The target is a DUF2383 domain-containing protein from Dyadobacter, and the binder is a small two-helix protein of 63 residues.

Target sequence: MSESSRDIVKCTARVWRLIKKQEELFRSVMGLEISAALRKTCSNGFMISLLYKKEMGALYESVKCNLNDGDLASITRSKNDDSMDADNLAGLLSDLIRGEQQLISAYELLLSHIDEDSEAALACHAHISQLASLSHTLAAELTEFSDDTQDAYTSVA

Starting binder sequence: SMTEEEILKKIAEVNQQISDLAFETWELLMSGEFEQAKENIKILEELQKEARELHRQLPEVRA

Computed backbone of the complex, before any changes:
């Protein structure tokens, strides 16, 4: 088993786990008291996460059958990103934006290990492009939402 | 054959189509319209394929 194959499996598994985390974050945020624009964007993010989870899950299953039991055990023990702050809305929104950036970085790392002509590389490029657009929209809507909330708080003071 | 600018514009359009349909699909799921949501997911998967094809073309025109 090549070192490159082990790296591909590890990177694919991390992308898949981060997609699952983003799915959970989007679901959690959609249930909170947020703007209509942010709710719509989070529902987009949730659905996109489901689609990417299916695609990257299939990729992960295809690559892991090239590993021995020791490699698989190492991958399954990888830390899930559990930095989600469920105590308040601001923490969840911060985790959501950070999680998008982490996911894009994980795709870029995976991309560095695979042939640029492969179907996997094309999927990574397409996913990064969509996620970058989603991340920019989220950041703008989050800033507007936070400014409205902060303005109300500040005016009381 | 398309220029780099035309390909990038198409990618943005496909990404927007995916976003719009993803939101519509979420609404269908929340209203219990599961069969229509499944049909929309098939369309979303075709849009994902279109996005991949556009990203395949991008290096070719840059070369």
């Amino acid at each position: 088993m090549s070192e490159s194959s082990r790296d591909i499996v590890k990177c694919t598994a991390r992308v898949w786990r981060l997609i699952k985390k983003q799915e959970e974050l989007f679901r959690s945020v959609m249930g909170l008291e947020i703007s209509a624009a942010l709710r719509k964007t989070c529902s987009n993010g949730f659905m996109i996460s489901l689609l990417y989870k299916k695609e990257m899950g299939a990729l992960y299953e295809s690559v892991k059958c090239n590993l021995n039991d020791g490699d698989l055990a190492s991958i399954t023990r990888s830390k899930n990103d559990d930095s989600m702050d469920a105590d308040n809305l601001a923490g969840l929104l911060s985790d959501l934006i950070r999680g998008e950036q982490q996911l894009i970085s994980a795709y870029e790392l995976l991309l560095s290990h695979i042939d640029e002509d492969s179907e996997a590389a094309l999927a990574c490029h397409a996913h990064i492009s969509q996620l970058a657009s989603l991340s920019h929209t989220l950041a703008a809507e989050l800033t507007e939402f936070s400014d409205d909330t902060q303005d109300a708080y500040t005016s009381v003071a | 054959s398309m220029t780099e600018e035309e390909i990038l514009k198409k990618i943005a359009e496909v990404n927007q189509q995916i976003s719009d349909l993803a939101f519509e699909t979420w609404e269908l799921l929340m209203s219990g319209e599961f069969e229509q949501a499944k049909e929309n997911i098939k369309i979303l998967e075709e849009l994902q394929k279109e996005a991949r094809e556009l990203h395949r073309q991008l290096p070719e025109v840059r070369a």

Every structure and every binding effect described here came from computation; none was measured in a laboratory.

### Candidate 1: I11L

The starting design served as the first template, the best version so far, against which each candidate was compared. I11 sat early in the binder's first helix and made only slight contact with the target's S129. This substitution kept the side chain greasy and similar in size, but changed its branching.

I11L was predicted to weaken binding severely, so the template stayed as it was. L11 had no lasting contact with the target, and the binder's I18 lost its place against the target's Q130. The shape of the side chain may matter here, but such small contact changes hardly explain so large a loss.

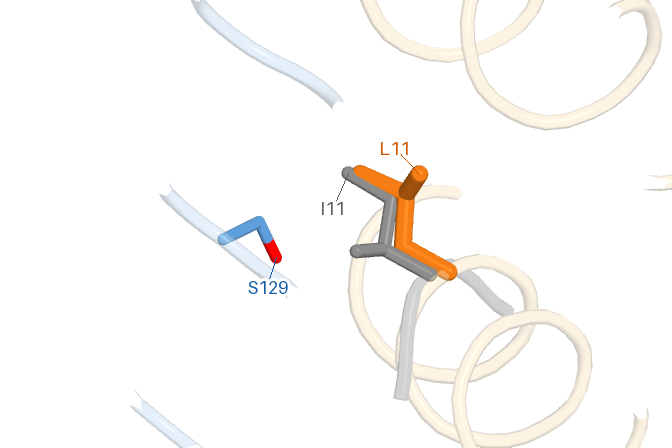
I11L beside the target's S129 (blue), with the old side chain in gray and the new one in orange. Each close-up shows one of several predicted models, with close polar atoms joined by dashes; only those that persist from model to model count as bonds in the text.

### Candidate 2: F23H

F23, in the middle of the first helix, lay against the target's K40, while its backbone hydrogen-bonded to N44. Histidine also has a flat aromatic ring, but a smaller and more polar one.

Binding to the target was examined for the F23H variant, and the predicted result was a gain over the template. H23 therefore joined the template. It kept both earlier contacts and added a hydrogen bond to the target's S43. A likely reason is that a polar ring can cover K40 and also satisfy a neighboring hydroxyl, which phenylalanine cannot do.

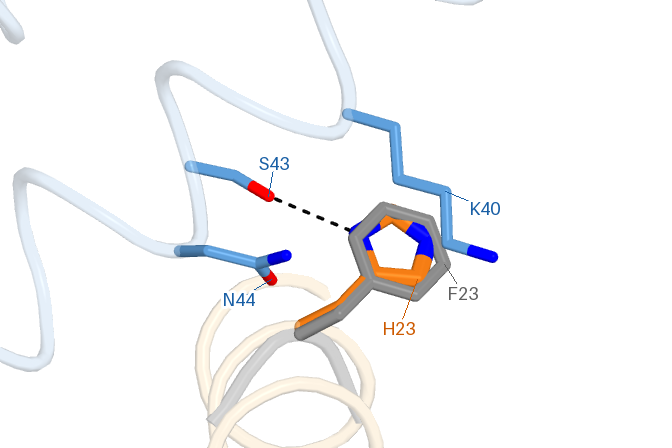
F23H beside the target's K40, S43 and N44.

### Candidate 3: I11T

This candidate returned to I11, whose only contact was the light one with S129. Threonine is branched like isoleucine, but it is smaller and carries a hydroxyl group.

Put simply, I11T was predicted to make this binder stick to the target much less tightly, and the template was unchanged. T11 still brushed S129, so the contacts do not account for the result. One possibility is that the greasy side chain of I11 helps hold the binder itself together, which a list of target contacts would not show.

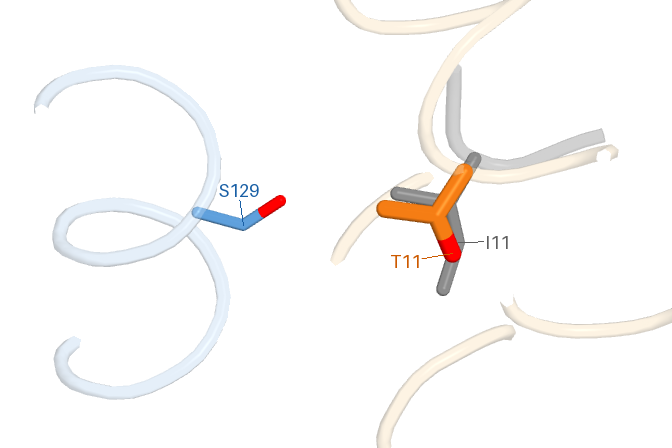
I11T beside the target's S129.

### Candidate 4: I11T, L29M, L44F

Three substitutions were made together. I11 grazed S129; L29, near the end of the first helix, rested against the target's M47; and L44, in the second helix, rested against L51. Methionine is more flexible than leucine, and phenylalanine is bulkier.

With I11T, L29M and L44F, the predicted affinity of the binder for the target fell steeply, and none was kept. All three new side chains touched the same target residues as before. A22 gained contact with N44, while H55 lost A126. I11T alone had fared just as badly, so the parts played by L29M and L44F remain unknown.

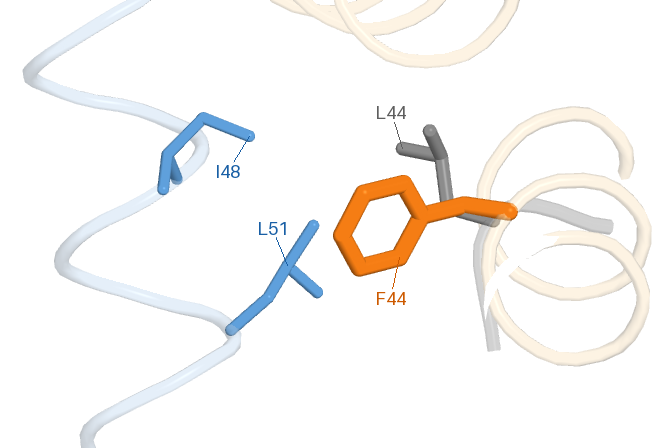
L44F, one of this candidate's three substitutions, beside the target's I48 and L51.

### Candidate 5: A22L

A22, in the first helix, is a small residue that nestled against the target's M47. Leucine offers a much larger greasy surface at the same point.

A22L was predicted to weaken binding, and A22 was retained. L22 did reach more of the target, touching M47, I48 and L51. In exchange, the second helix lost two contacts: L44 against L51, and the salt bridge from E45 to K54. The extra bulk probably crowded out partners that were already in place.

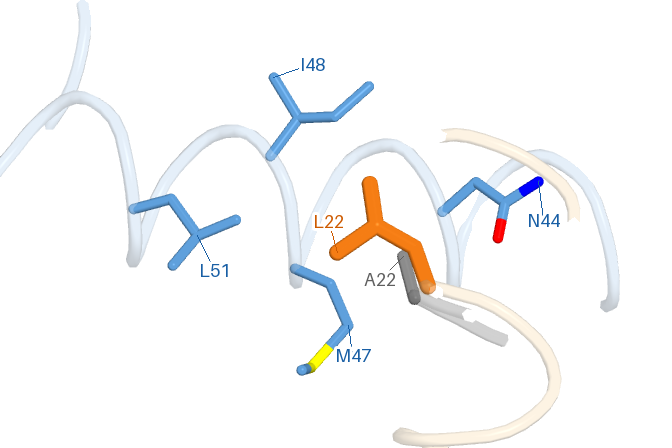
A22L beside the target's N44, M47, I48 and L51.

### Candidate 6: P59I

P59 lay near the end of the second helix and had no lasting contact with the target. Isoleucine is greasier and, unlike proline, fits comfortably within a helix.

Binding was examined for the P59I variant, and the predicted result was a gain over the template, so I59 was carried forward alongside H23. The new side chain settled against the target's E116. Some of the benefit may come from that added contact, and some from a better-formed helix end.

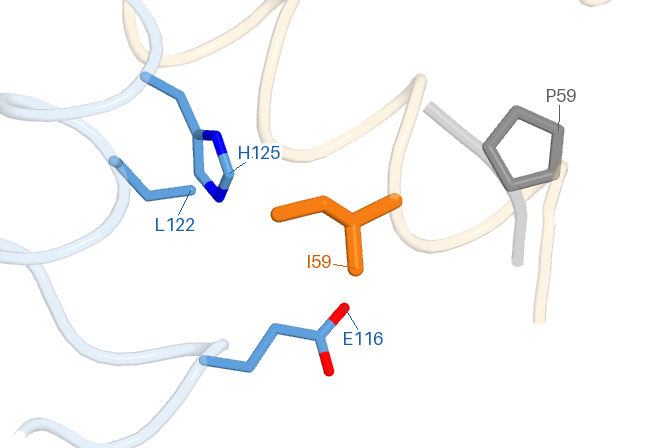
P59I, with the old binder laid onto the new pose, beside the target's E116, L122 and H125.

### Candidate 7: S19A

S19, in the first helix, hydrogen-bonded to the target's Q130. Alanine is nearly the same size but has no hydroxyl group, so it cannot make that bond through its side chain.

Put simply, S19A was predicted to make this binder stick to the target about as tightly as before, and the template kept S19. A19 only skimmed N44 and Q130, and the backbone hydrogen bond from H23 to N44 also disappeared. The serine's hydrogen bond therefore seems to have added little, perhaps because water can satisfy the same groups.

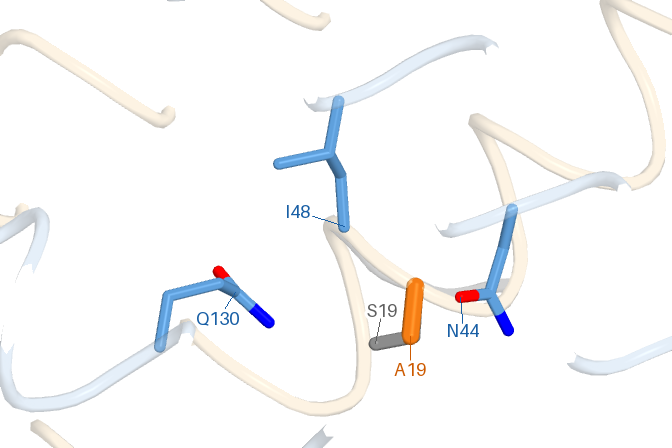
S19A beside the target's N44, I48 and Q130.

### Candidate 8: A22G

At position 22, the template's alanine made light contact with N44 and M47. Glycine removes even that small side chain, and it tends to make a helix more flexible.

With A22G, the predicted affinity of the binder for the target stayed about where it was, and A22 remained. G22 kept only a faint touch on M47. S19 gained a hydrogen bond to N44, while H23 lost its backbone bond to the same residue. Alanine's methyl group probably contributed little by itself.

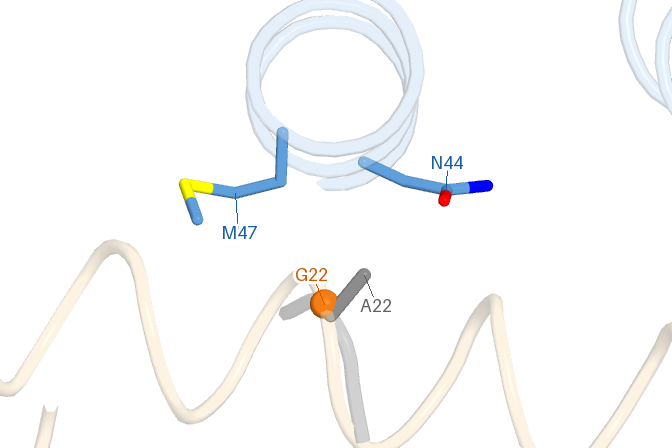
A22G beside the target's N44 and M47.

### Candidate 9: L44E

L44, in the second helix, rested against the target's L51, one greasy side chain meeting another. Glutamate is of comparable length but carries a negative charge.

L44E was predicted to weaken binding drastically, and L44 stayed. The modelled complex gave no placement reliable enough to read contacts from. The likely reason is that a charged group gains nothing from L51 and pays a price for leaving water.

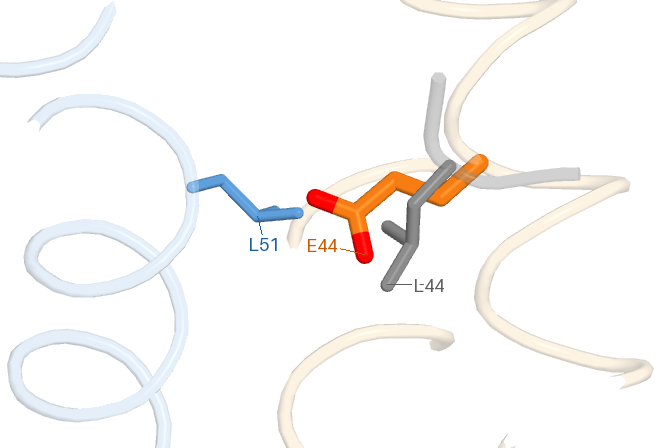
L44E, with the variant laid onto the template's pose, beside the target's L51.

### Candidate 10: S19A, H23Y, W26Y

All three substitutions fell in the first helix. S19 hydrogen-bonded to Q130. H23 covered K40 and hydrogen-bonded to S43, with a backbone bond to N44. W26 lay across M30, S43, F46 and M47.

Binding was examined for this triple variant, and the predicted result was near parity with the template, which did not change. A19 made only passing contact with N44 and Q130, and Y23 kept K40 but neither hydrogen bond. Y26 touched all four of tryptophan's partners, so a smaller aromatic ring can apparently still cover this patch. The separate effects cannot be told apart.

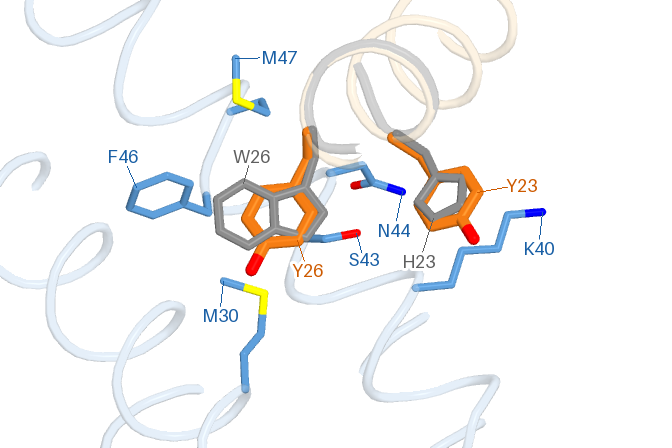
W26Y and H23Y beside the target's M30, K40, S43, N44, F46 and M47.

### Candidate 11: N15L, I18K, L44V

N15 hydrogen-bonded to S129 through its side chain and to Q130 through its backbone, and also rested against Q130. I18 lay against Q130 too, and L44 against L51. The substitutions made position 15 greasy, position 18 positively charged and position 44 smaller.

Put simply, N15L, I18K and L44V together were predicted to make this binder stick to the target far less tightly, and all were dropped. L15 touched S129 and Q130 without hydrogen bonds, K18 hydrogen-bonded to Y52 and Q130, and V44 still met L51. H55 gained a hydrogen bond to S129. Losing asparagine's polar contacts may have hurt, but no single change can be blamed.

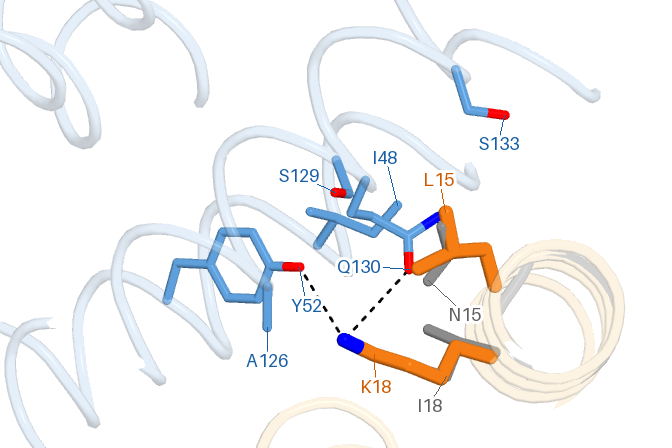
N15L and I18K beside the target's I48, Y52, A126, S129, Q130 and S133.

### Candidate 12: R56V

R56, in the second helix, laid its long side chain against the target's L122. Valine is greasy like L122, but much shorter and uncharged.

With R56V, the predicted affinity of the binder for the target dropped sharply, and R56 was kept. V56 still touched L122, while the hydrogen bond from Q48 to E55 was lost. These contacts explain the result only in part. The missing positive charge may matter, since the target has acidic residues in this region.

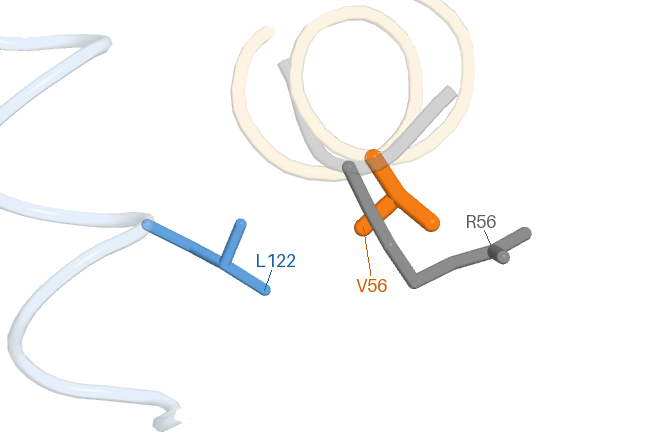
R56V beside the target's L122.

### Candidate 13: Q48N

Q48, in the second helix, hydrogen-bonded to the target's E55. Asparagine carries the same amide group on a shorter side chain.

Q48N was predicted to have almost no effect on binding, and the template kept Q48. N48 still hydrogen-bonded to E55. Elsewhere, I18 gained contact with I48, and S19 lost its bond to Q130. Keeping the amide is the simplest explanation for so little change.

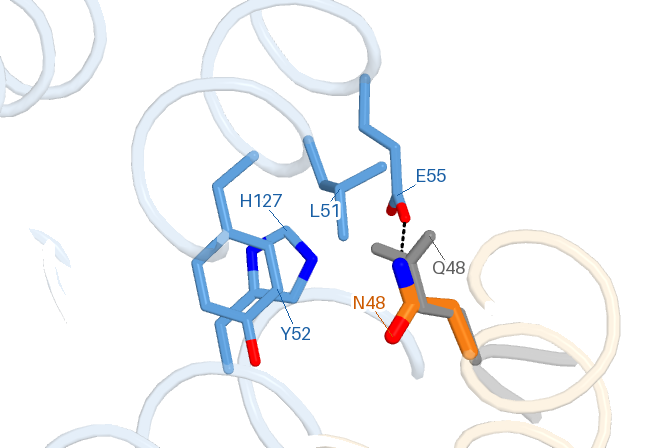
Q48N beside the target's L51, Y52, E55 and H127.

### Candidate 14: S19R, W26Y, Q48I

S19 hydrogen-bonded to Q130, W26 covered M30, S43, F46 and M47, and Q48 hydrogen-bonded to E55. The substitutions brought a long, positively charged side chain to position 19, a smaller aromatic ring to 26 and a greasy side chain to 48.

Binding was examined for this triple variant, and the predicted result was a gain over the template, so all three were carried forward. R19 lay against N44 and Q130 and hydrogen-bonded to Q130 and S133. Y26 kept all of tryptophan's partners, and I48 met L51. I18 moved from Q130 to I48, A22 gained N44, and H23 lost its backbone bond. Arginine's longer reach and the new greasy contact at L51 are plausible contributors, but the gain belongs to the set.

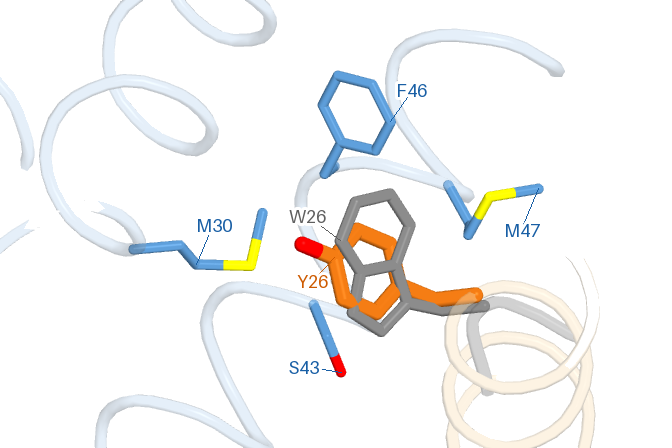
W26Y, one of this candidate's three substitutions, beside the target's M30, S43, F46 and M47.

### Candidate 15: I18R

In the new template, I18 in the first helix rested against the target's I48. Arginine is longer and positively charged.

Put simply, I18R was predicted to make this binder stick to the target much less tightly, and I18 stayed. The model did not settle on a trustworthy arrangement, so no new contacts can be described. A charged side chain is probably a poor match for greasy I48.

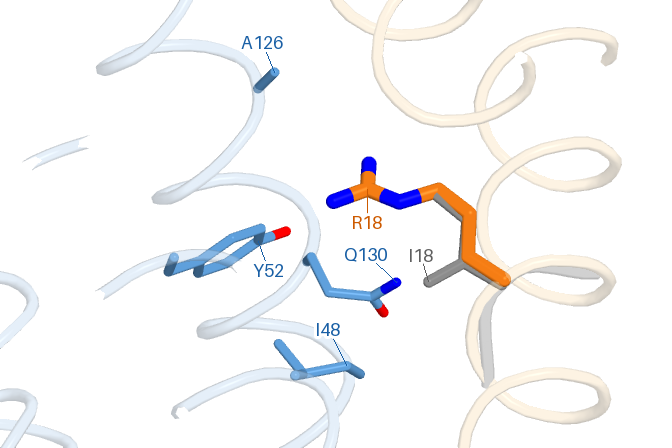
I18R, with the variant laid onto the template's pose, beside the target's I48, Y52, A126 and Q130.

### Candidate 16: N15D

N15 still held S129 with a side-chain hydrogen bond and Q130 with a backbone one, and rested against Q130. Aspartate is almost the same size, but it trades the neutral amide for a negative charge.

With N15D, the predicted affinity of the binder for the target fell, and N15 was retained. The binder sat differently on the target, with D15 forming a salt bridge to K40 in place of its former contacts. The new charge may have favored this other arrangement, which was predicted to be weaker overall.

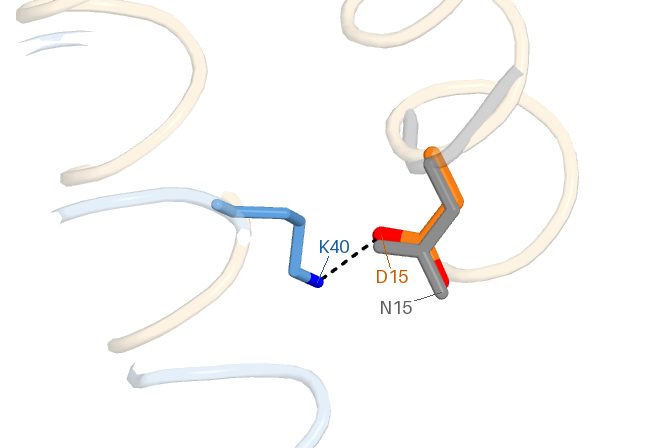
N15D, with the old binder laid onto the new pose, beside the target's K40.

### Candidate 17: R52Q

R52, in the second helix, formed a salt bridge with the target's E55 and lay against L122 and A123. Glutamine is polar but shorter, and it has no charge.

R52Q was predicted to weaken binding greatly, and R52 was kept. No dependable pose emerged from which to read contacts. The likely cause is the lost positive charge, since glutamine cannot form a salt bridge with E55.

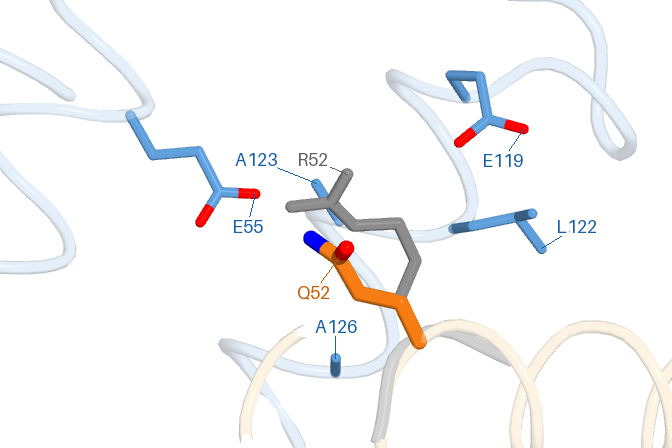
R52Q, with the variant laid onto the template's pose, beside the target's E55, E119, L122, A123 and A126.

### Candidate 18: A22Y, Y26F, A51L

A22 touched N44 and M47, Y26 covered M30, S43, F46 and M47, and A51 in the second helix lightly met A126. The substitutions added bulk at positions 22 and 51 and removed a hydroxyl at 26.

Binding was examined for this triple variant, and the predicted result was a large loss relative to the template, which stood. The modelled interface was too uncertain to interpret. Crowding at position 22 would agree with the A22L result, but the three effects were not separated.

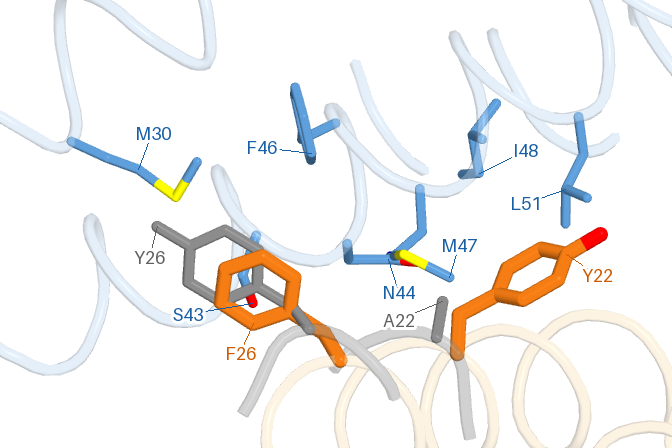
Y26F and A22Y beside the target's M30, S43, N44, F46, M47, I48 and L51.

### The best design and what this target wants

The best design was the one reached with candidate 14. It carried F23H, P59I, S19R, W26Y and Q48I, and was predicted to bind far better than the starting design.

Final binder sequence: SMTEEEILKKIAEVNQQIRDLAHETYELLMSGEFEQAKENIKILEELIKEARELHRQLIEVRA

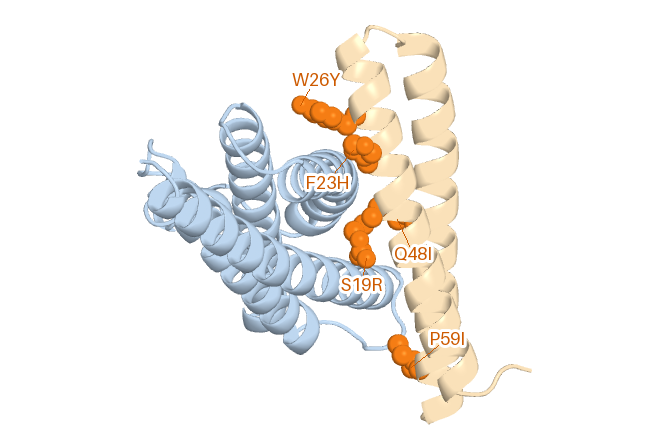
The whole final complex, with the target in pale blue, the binder in pale orange and the side chains that differ from the start as orange spheres.

The predictions favor a first helix that covers the target's greasy patch around M47. Position 26 suits a broad aromatic side chain, either tryptophan or tyrosine; phenylalanine was tried only within a failed combination. T25 and L29 also touch M47. Position 22 should stay small: glycine matched alanine, leucine was worse, and tyrosine appeared only in a losing set.

Around that patch, polar contacts help. Histidine at 23 beat phenylalanine by itself, gaining S43 while keeping K40. Asparagine at 15 suits S129 and Q130, and aspartate there was worse. Position 19 tolerates serine or alanine, while arginine has support only as part of a winning set. Position 18 should be greasy, to meet I48; arginine failed there alone, and lysine in a combination.

On the second helix, leucine at 44 suits L51. Glutamate there failed alone, and phenylalanine and valine only in combinations. At 48, glutamine and asparagine were equivalent, and isoleucine arrived with the winning set. Arginine at 52 answers the acidic E55, and arginine at 56 is also favored, though its contact with L122 does not fully explain why. E45 pairs with K54, and H55 meets H125 and A126, but neither was varied.

Two positions call for caution. Isoleucine at 11 seems important despite its slight contact, since both leucine and threonine failed there. Isoleucine at 59 beat proline, yet its contact with E116 is absent from the final interface, so its benefit may not depend on that contact.

Above all, the predictions advise against placing charge opposite I48 or L51, adding bulk at position 22, or removing the positive charge at 52 or 56.